How does a small helical protein hold on to a surface where acidic side chains lie beside nonpolar ones? Carboxylates are costly to take out of water unless they find polar partners, while nonpolar groups gain from being covered by something of matching shape. This site on a bacterial MmcQ/YjbR family DNA-binding protein presents both kinds of chemistry, mostly along helices.

The target sequence is: MTTHDDVRRICSRLPGAVEGVDRFGFSVEVKGKFKGFLWTWAERIDPKKARVVNDSVLAIIVPGLAAKDAINQSDPDKYIIDPHYNGFPAVLVRLDAVDPEELEDLIVEAWRCKAPPALVKQYDTSTQ

We start from a 63-residue minibinder with three helices: GRREERERLFRLIYRILRSEYRKLRREGRGSFSYLELAARAQQALARGEDFDEVLERALRRLQ

Modelled complex:
């Protein structure tokens, strides 16, 4: 079982990653702009009402729609399918089902999708 | 069925790729995203390609 503190610990090691202000999530700063790579999922519980943040599920950016499909199929118990995310390259991972190592791998790859290439190279050469 | 068997084989490839990816990253190596390689492997299995050939190709590209 993983938590938001696990996410914070992982992101603390990623160059340029910053935590969001109003909603739990992380972005990487690129030339003064913030590019989000993970955030909490807003669930539609009542079709007549606004979506409600579900802190137990994390939306995480992936490299593309083919990767999204592969990840969702890798373990159907870990991932939520939400039609609102159709066509958008992110997976919805259950924090209570994903193991810490997989969560870290997903987050690092999400950051790599958004971070400037120079920061990615810096990270790759500095990791031990 | 054949669909279920392909899905089981893909899950095995996915676990193997993640394991090798983490090993390479601890060594400061790796030239390809394991997520992209997993996507290619899933598509190759769906086309009916042989499991051992798909796995070997993915592992080679990962390095």
């Amino acid at each position: 079982m993983t938590t938001h503190d696990d996410v914070r610990r992982i992101c603390s090691r990623l160059p340029g990653a910053v935590e969001g202000v109003d909603r739990f999530g992380f972005s990487v700063e690129v030339k003064g702009k913030f590019k989000g790579f993970l955030w909490t999922w807003a669930e539609r519980i009542d079709p007549k009402k606004a979506r409600v943040v579900n802190d137990s599920v994390l939306a995480i950016i992936v490299p593309g729609l083919a990767a999204k499909d592969a990840i969702n199929q890798s373990d159907p118990d870990k991932y939520i399918i939400d039609p609102h995310y159709n066509g958008f390259p992110a997976v919805l991972v259950r924090l209570d089902a994903v193991d810490p190592e997989e969560l870290e791998d997903l987050i690092v790859e999400a950051w790599r999708c958004k971070a400037p290439p120079a920061l990615v190279k810096q990270y790759d050469t500095s990791t031990q | 069925g054949r669909r279920e068997e392909r899905e089981r084989l893909f899950r095995l490839i996915y676990r193997i790729l993640r394991s090798e990816y983490r090993k390479l990253r601890r060594e400061g190596r790796g030239s390809f995203s394991y997520l992209e390689l997993a996507a290619r492997a899933q598509q190759a299995l769906a086309r009916g390609e042989d499991f051992d050939e798909v796995l070997e190709r993915a592992l080679r590209r990962l390095q």

Every structure and binding outcome here is computed, and nothing has been measured. Each mutant is made from the best design so far, called the baseline, and is compared with it. Substitutions are always in the binder, and target residues are identified as such.

If the binder is given R11Y/A38V, it is predicted to bind the target worse. In the baseline, R11 on helix 1 hydrogen-bonds to the backbone of target Q73 and rests against target S74, while A38 on helix 2 just grazes target A70. The mutant cannot be placed reliably, so its contacts are unknown. Tyrosine may fail to reproduce arginine's backbone bond, or the branched valine may crowd the interface, but the pair does not separate these explanations. We keep the starting design.

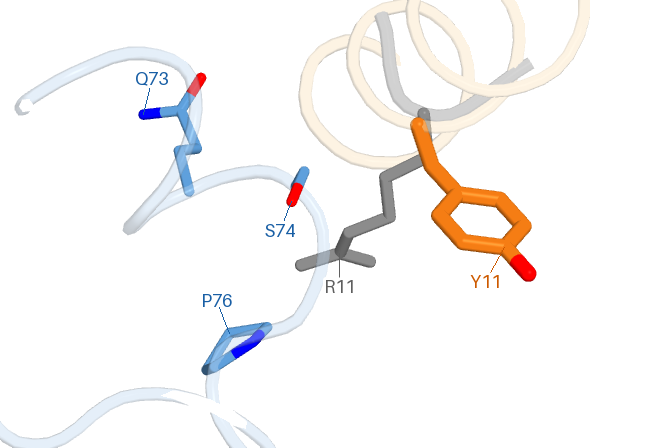
R11Y near target Q73, S74 and P76, with the mutant laid onto the baseline pose, the old side chain in gray, the new one in orange and target residues in blue. The close-ups each come from a single predicted structure, whose polar contacts are dashed; the text counts only contacts that most of the models share.

What Y21A produces, where the target is concerned, is about the same predicted binding. Y21 on helix 1 lies against target D105 and hydrogen-bonds to target E109, whereas alanine makes no lasting contact. Binder R25, a turn along the helix, now meets target V108 and forms a salt bridge with target E109. A neighbor taking over may explain why losing a good-looking contact costs so little. The baseline keeps Y21.

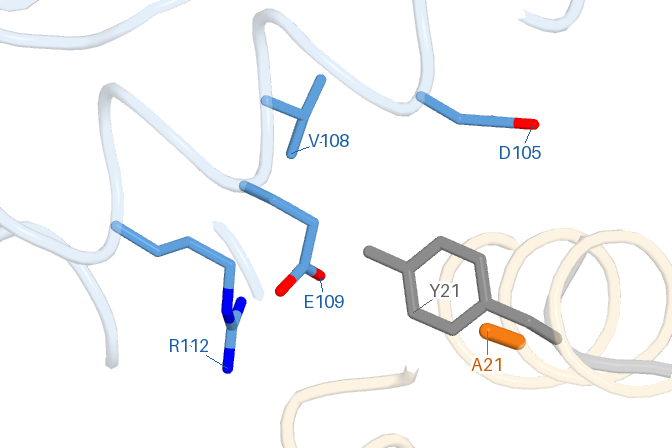
Y21A beside target D105, V108, E109 and R112.

With E7L/A46R in place, the target is predicted to be engaged better than by the baseline. A46 on helix 2 has no stable partner, but the longer arginine forms a salt bridge with target D69 and a hydrogen bond with target Q73. On helix 1, L7 only brushes that glutamine, which E7 contacts more fully. Binder R11 also gains a hydrogen bond to the backbone of target S74, and binder R22 a salt bridge with target E104. The new charge pair at position 46 is a plausible source of the gain, although removing a glutamate near an acidic surface could help too. Both substitutions enter the baseline.

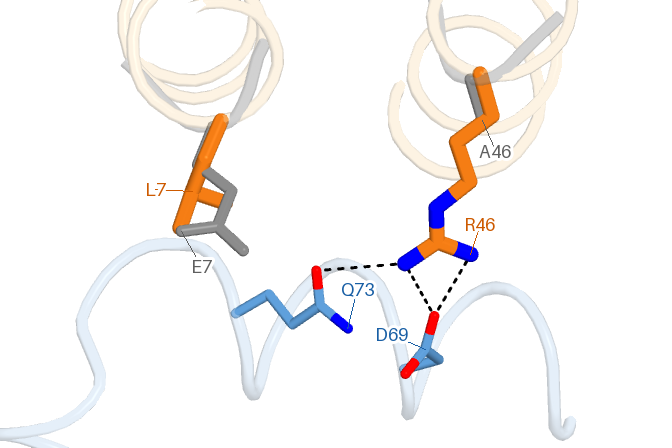
E7L and A46R with target D69 and Q73.

If the binder is given F10K/Y34V, it is predicted to bind the target worse. F10 on helix 1 covers target A70 and S74, and Y34 on helix 2 lies along target D105 and E109. The mutant adopts a different pose, with K10 pairing with target D75 and V34 making a backbone hydrogen bond to target E109. These new polar links apparently do not repay the lost aromatic packing, though neither substitution can be blamed alone. Both are dropped.

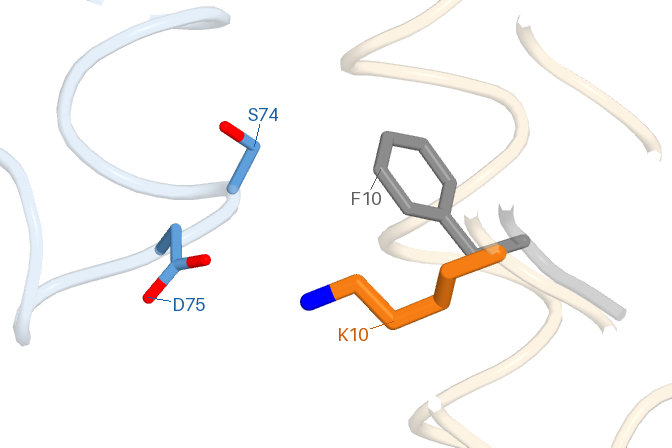
F10K near target S74 and D75, with the old binder laid onto the new pose.

What Q42L/E56R produces is much tighter predicted binding. Q42 on helix 2 touches target A70 and hydrogen-bonds to target Q73. Leucine gives up that bond and nestles against target D69, A70 and Q73, a reminder that even polar residues offer carbon atoms for packing. Binder F10 now reaches target Q73 and binder Y14 reaches target I71, while R11 loses its bond to the target S74 backbone and R22 its salt bridges with target E104 and D105. Better nonpolar fit is a reasonable explanation. Position 56 on helix 3 stays off the interface, but its charge reversal could contribute from a distance. Both substitutions are carried forward.

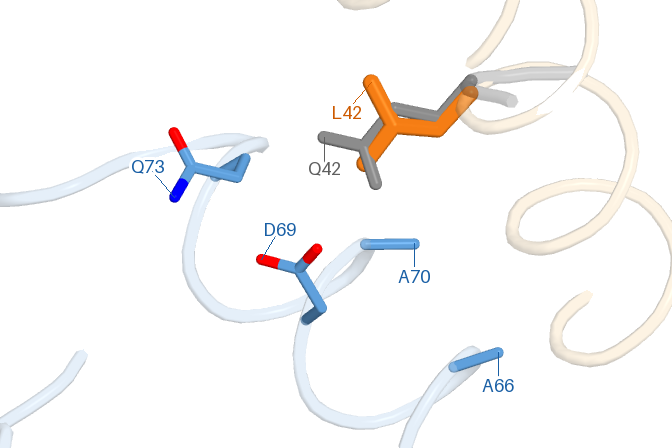
Q42L among target A66, D69, A70 and Q73.

With Y14N/A39V in place, the target is expected to be engaged far worse than by the baseline. Y14 on helix 1 spans the site, touching target I71 and S74 while hydrogen-bonding to target E102. A39 on helix 2 sits against target A66 and A67. No dependable pose emerges for the mutant. Asparagine is probably too short to do the tyrosine's job, and valine may be too bulky for the alanine's place. We retain neither.

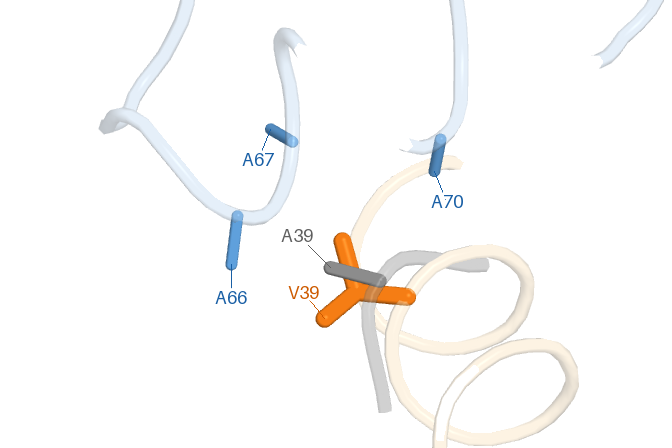
A39V facing target A66, A67 and A70.

If the binder is given F32M/L42F, it is expected to bind far worse. The loop residue F32 makes glancing contact with target E109, which methionine does not maintain. F42 still meets target A70 and Q73 but loses leucine's contact with target D69. Elsewhere, F10 leaves target Q73, Y21 shifts its packing from target D105 to E109, R11 bonds to the target S74 backbone, and R18 pairs with target D99. The rigid ring may fit position 42 less well than leucine, but these mixed changes do not readily explain so large a loss. The baseline stands.

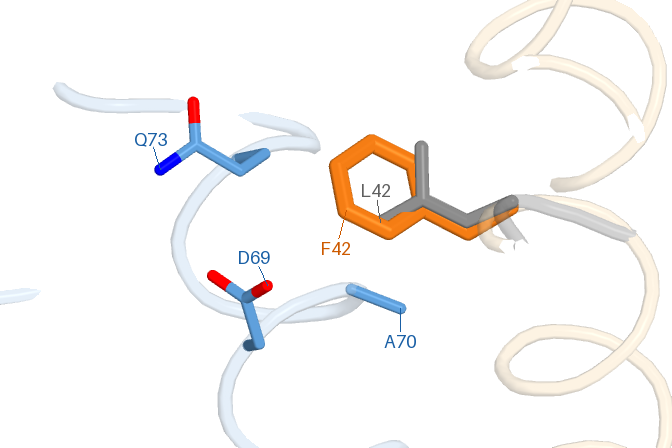
L42F against target D69, A70 and Q73.

What R18A produces, in the prediction, is tighter binding. R18 on helix 1 leans on target E102 and forms a salt bridge with target D105, and alanine does neither. However, binder R22 now pairs with that aspartate and binder Y34 hydrogen-bonds to it, while Y14 loses contact with target I71 and L35 with target P63. One reading is that R18 competes with neighbors that serve the same carboxylate better, so a salt bridge must be judged together with its surroundings. R18A joins the baseline.

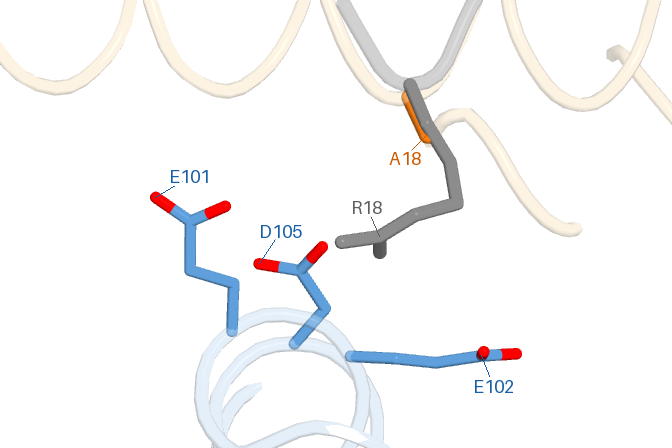
R18A near target E101, E102 and D105.

With L35G in place, the modelled hold on the target is far weaker than the baseline's. L35 on helix 2 fits against target I71 and E109. Glycine only skims target A67 and I71, and neighboring Y34 loses its hydrogen bond to target D105. Removing the side chain probably leaves nonpolar surface uncovered, and glycine's flexibility may also loosen the start of the helix. L35 stays.

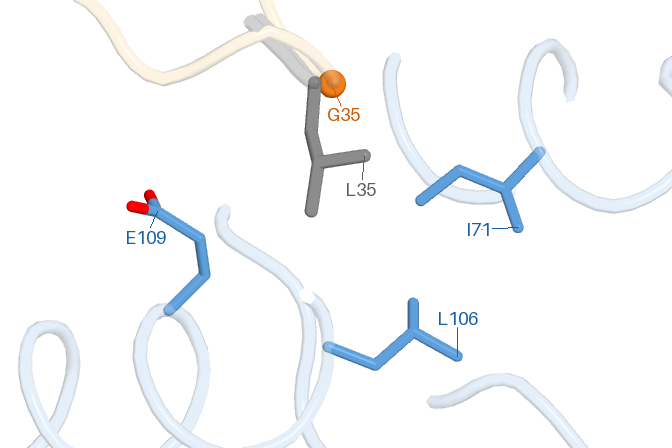
L35G with target I71, L106 and E109.

If the binder is given L12I/L35G, it is predicted to bind much more weakly. Position 12 on helix 1 has no persistent target contact as either leucine or isoleucine. G35 keeps only faint contact with target A67 and E109, and the bond from Y34 to target D105 again disappears. Since L35G alone causes a large loss, it is enough to account for this one, and L12I offers no evident rescue. The mutant is set aside.

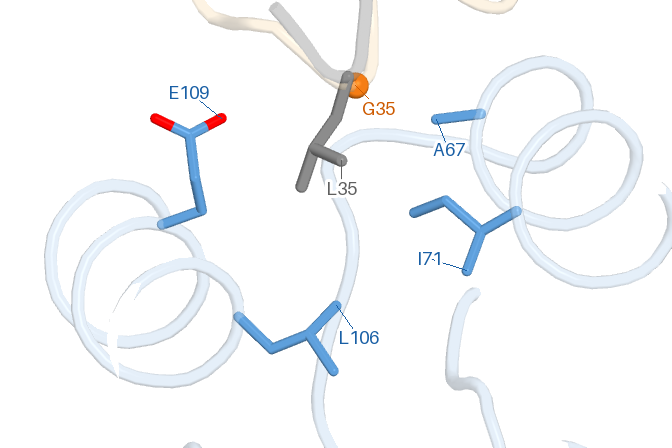
L35G with target A67, I71, L106 and E109.

What L35G/R40G produces is far weaker computed binding. Neither R40 on helix 2 nor its replacement holds a contact with the target. G35 trades leucine's packing for a light touch on target A67, and Y34 once more lets go of its hydrogen bond to target D105. A second glycine could destabilize the helix further, but the known cost of L35G hides any separate effect. The baseline is unchanged.

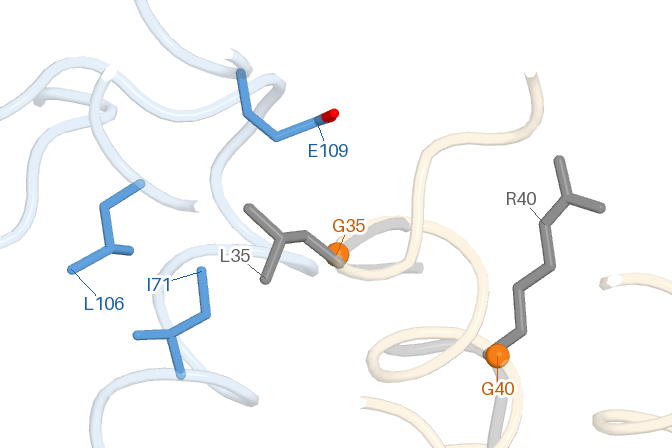
L35G and R40G, shown with target I71, L106 and E109.

With R11E in place, the target is predicted to be engaged far worse than by the baseline. Glutamate still lies against target S74, but the hydrogen bond to the backbone of target Q73 is gone. Arginine can donate a hydrogen bond to a backbone carbonyl, whereas a charged glutamate side chain cannot, and it also brings negative charge close to target D75. This single substitution shows that position 11 matters, probably through both bonding and charge. We keep the arginine.

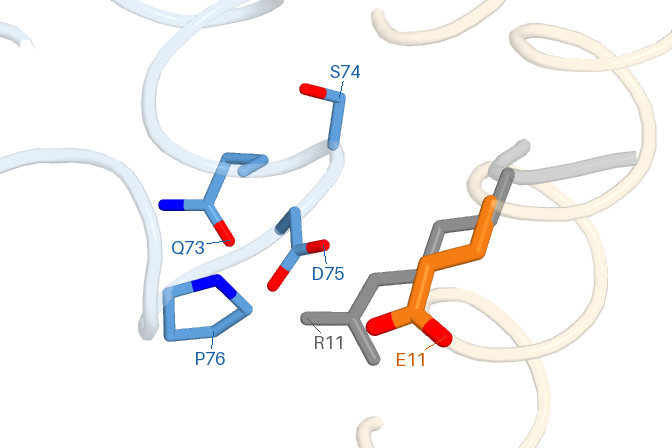
R11E beside target Q73, S74, D75 and P76.

If the binder is given R11M/R22N, it is expected to bind far worse. In the baseline, R11 holds the target Q73 backbone, and R22, farther along helix 1, lies across target E101 and D105 and forms salt bridges with both. The mutant's placement is too uncertain to read contacts from. Methionine's side chain has no hydrogen-bond donor, and asparagine lacks arginine's reach and charge, so either could weaken the attachment of this helix. Both arginines remain.

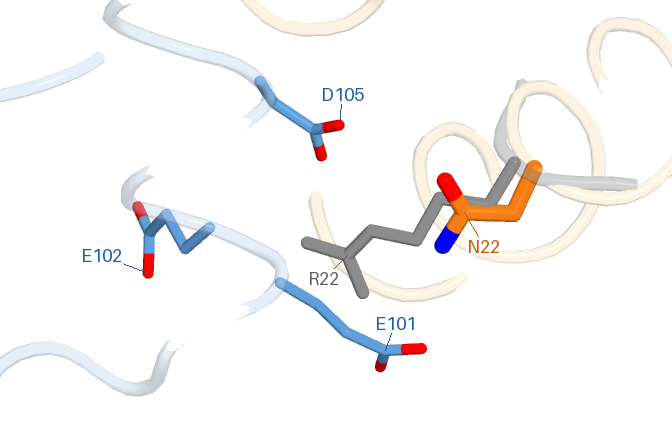
R22N near target E101, E102 and D105, with the mutant laid onto the baseline pose.

What L35A produces is weaker predicted binding. Alanine contacts target P63 in place of target I71 and E109, while Y34 settles against target E109 and loses its hydrogen bond to target D105. The penalty is smaller than with glycine, perhaps because alanine retains a methyl group and favors a helix. That a penalty remains suggests leucine's bulk is itself useful, and the baseline keeps it.

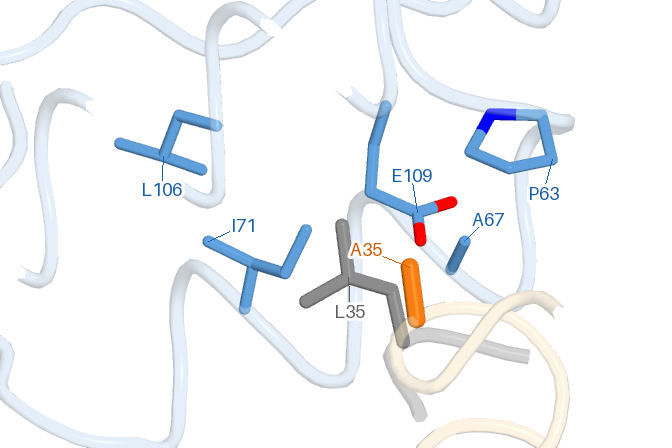
L35A among target P63, A67, I71, L106 and E109.

With A38G in place, the target is expected to be engaged about as well as by the baseline. Alanine and glycine both make only marginal contact with target A70, so there seems to be little packing to lose. Binder Y14 drops its hydrogen bond to target E102 without an evident cost. Comparison with position 35 shows how much the effect of glycine depends on where in a helix it falls. Without a gain, A38G is not adopted.

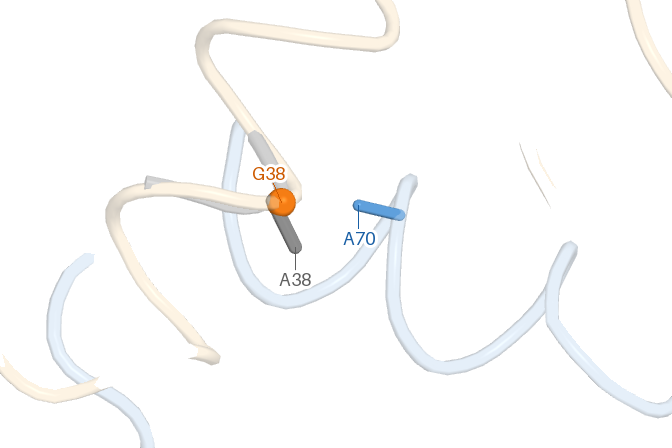
A38G opposite target A70.

If the binder is given Y21R/G28N, it is predicted to bind much worse. Y21 rests on target D105 and hydrogen-bonds to target E109, while the loop residue G28 just reaches target T127 and Q128. The mutant yields no trustworthy pose. Because Y21A is tolerated in the starting design, loss of the ring alone is an unconvincing explanation. Arginine might disturb the nearby charge pairs, or the loop might need glycine's small size and flexibility. Neither substitution is kept.

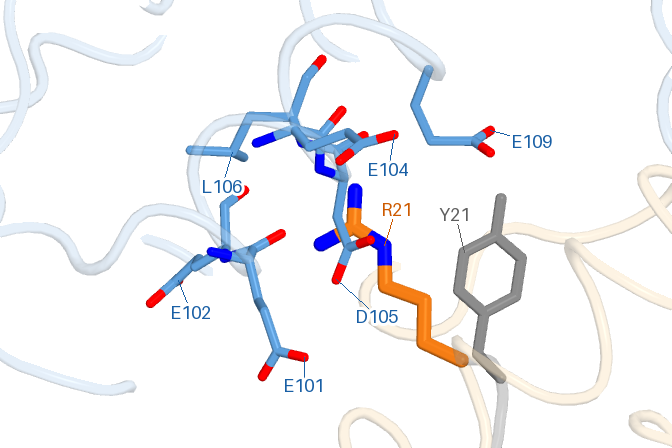
R21 of the Y21R substitution near target E101, E102, E104, D105, L106 and E109, with the mutant laid onto the baseline pose.

What Y34L/L35Y produces is essentially unaltered predicted binding. L34 loses tyrosine's hydrogen bond to target D105 and scarcely reaches that residue. Y35, however, spreads over target P63, I71, D105, L106 and E109, and hydrogen-bonds to the target L106 backbone. Binder R11 gains contact with target P76, and binder E36 loses contact with target P63. The broader reach at position 35 may offset the loss at 34, which suggests that position 35 has room for a larger side chain. The baseline retains Y34 and L35.

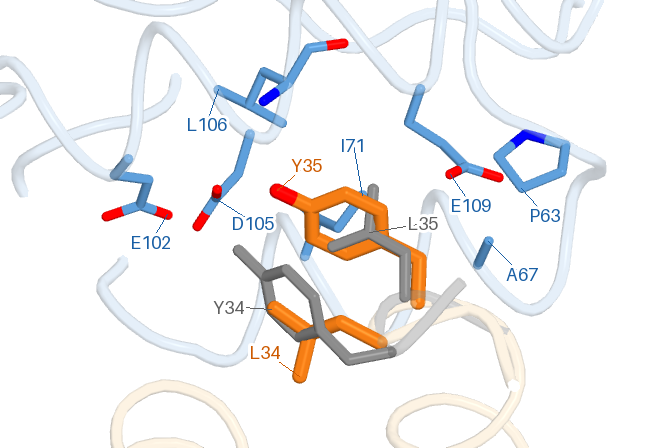
Y34L and L35Y with target P63, A67, I71, E102, D105, L106 and E109.

With A39R in place, the modelled engagement of the target is far worse than the baseline's. A39 sits directly against target A66, and the arginine mutant has no reliable bound arrangement. Although the site is acidic overall, this position faces a patch of alanines. A long, charged side chain probably finds too little room there, so we keep A39.

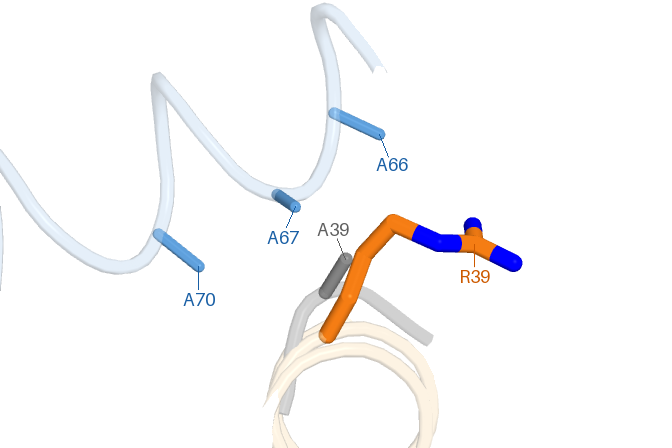
A39R facing target A66, A67 and A70.

If the binder is given L7F/A39L, it is expected to bind far worse. In the baseline, L7 lies against target Q73 and A39 against target A66, but the mutant's contacts cannot be assigned with confidence. Phenylalanine at position 7 may share the blame. Still, valine, arginine and leucine at position 39 all accompany large losses, and crowding would explain them all. Both substitutions are discarded.

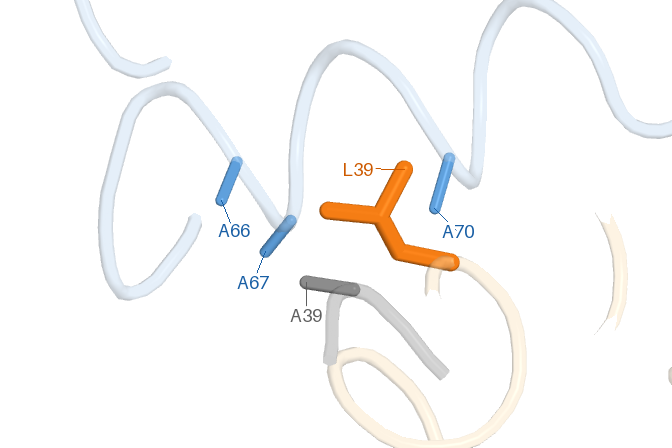
A39L facing target A66, A67 and A70.

The best design overall is the baseline carrying E7L/R18A/Q42L/A46R/E56R. It is predicted to bind far better than the starting design, and its interface is modelled with confidence.

Its sequence is: GRREERLRLFRLIYRILASEYRKLRREGRGSFSYLELAARALQALRRGEDFDEVLRRALRRLQ

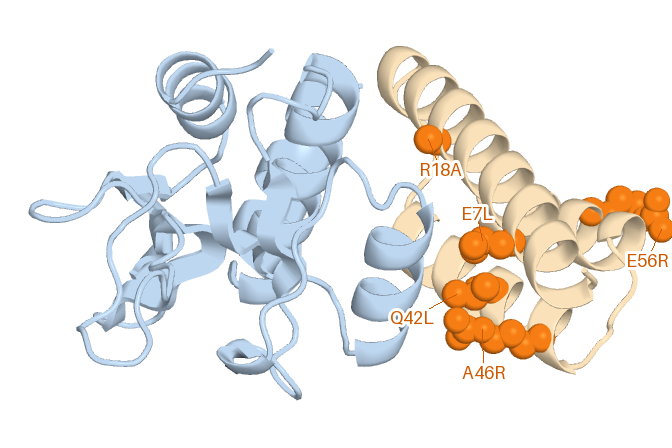
The whole final complex, with the target in pale blue, the binder in pale orange and the side chains that differ from the start as orange spheres.

Against this target, the predictions favor close nonpolar packing from helices 1 and 2, bordered by well-placed arginines. Binder F10 and L42 cover the surface around target A70 and Q73, with L7 alongside, and Y14 reaches from target S74 to E102. Position 35 needs a substantial side chain against target I71 and E109: leucine serves, and tyrosine is tolerated together with Y34L. Position 39, opposite target A66, does best as alanine among the residues tried.

For the polar contacts, the predictions favor arginine at 11 for the backbone of target Q73, at 46 for target D69, and at 22 for target E101 and D105, although only R11 is tested alone. Positive charge does not help everywhere, since alanine is preferred to arginine at 18. Positions 21 and 38 each tolerate a smaller residue. The changes to avoid are shrinking position 35, enlarging position 39 and placing an acid at 11. On the less direct evidence of paired substitutions, it is also safer to keep the aromatic rings at 10 and 14 and to prefer leucine to phenylalanine at 42.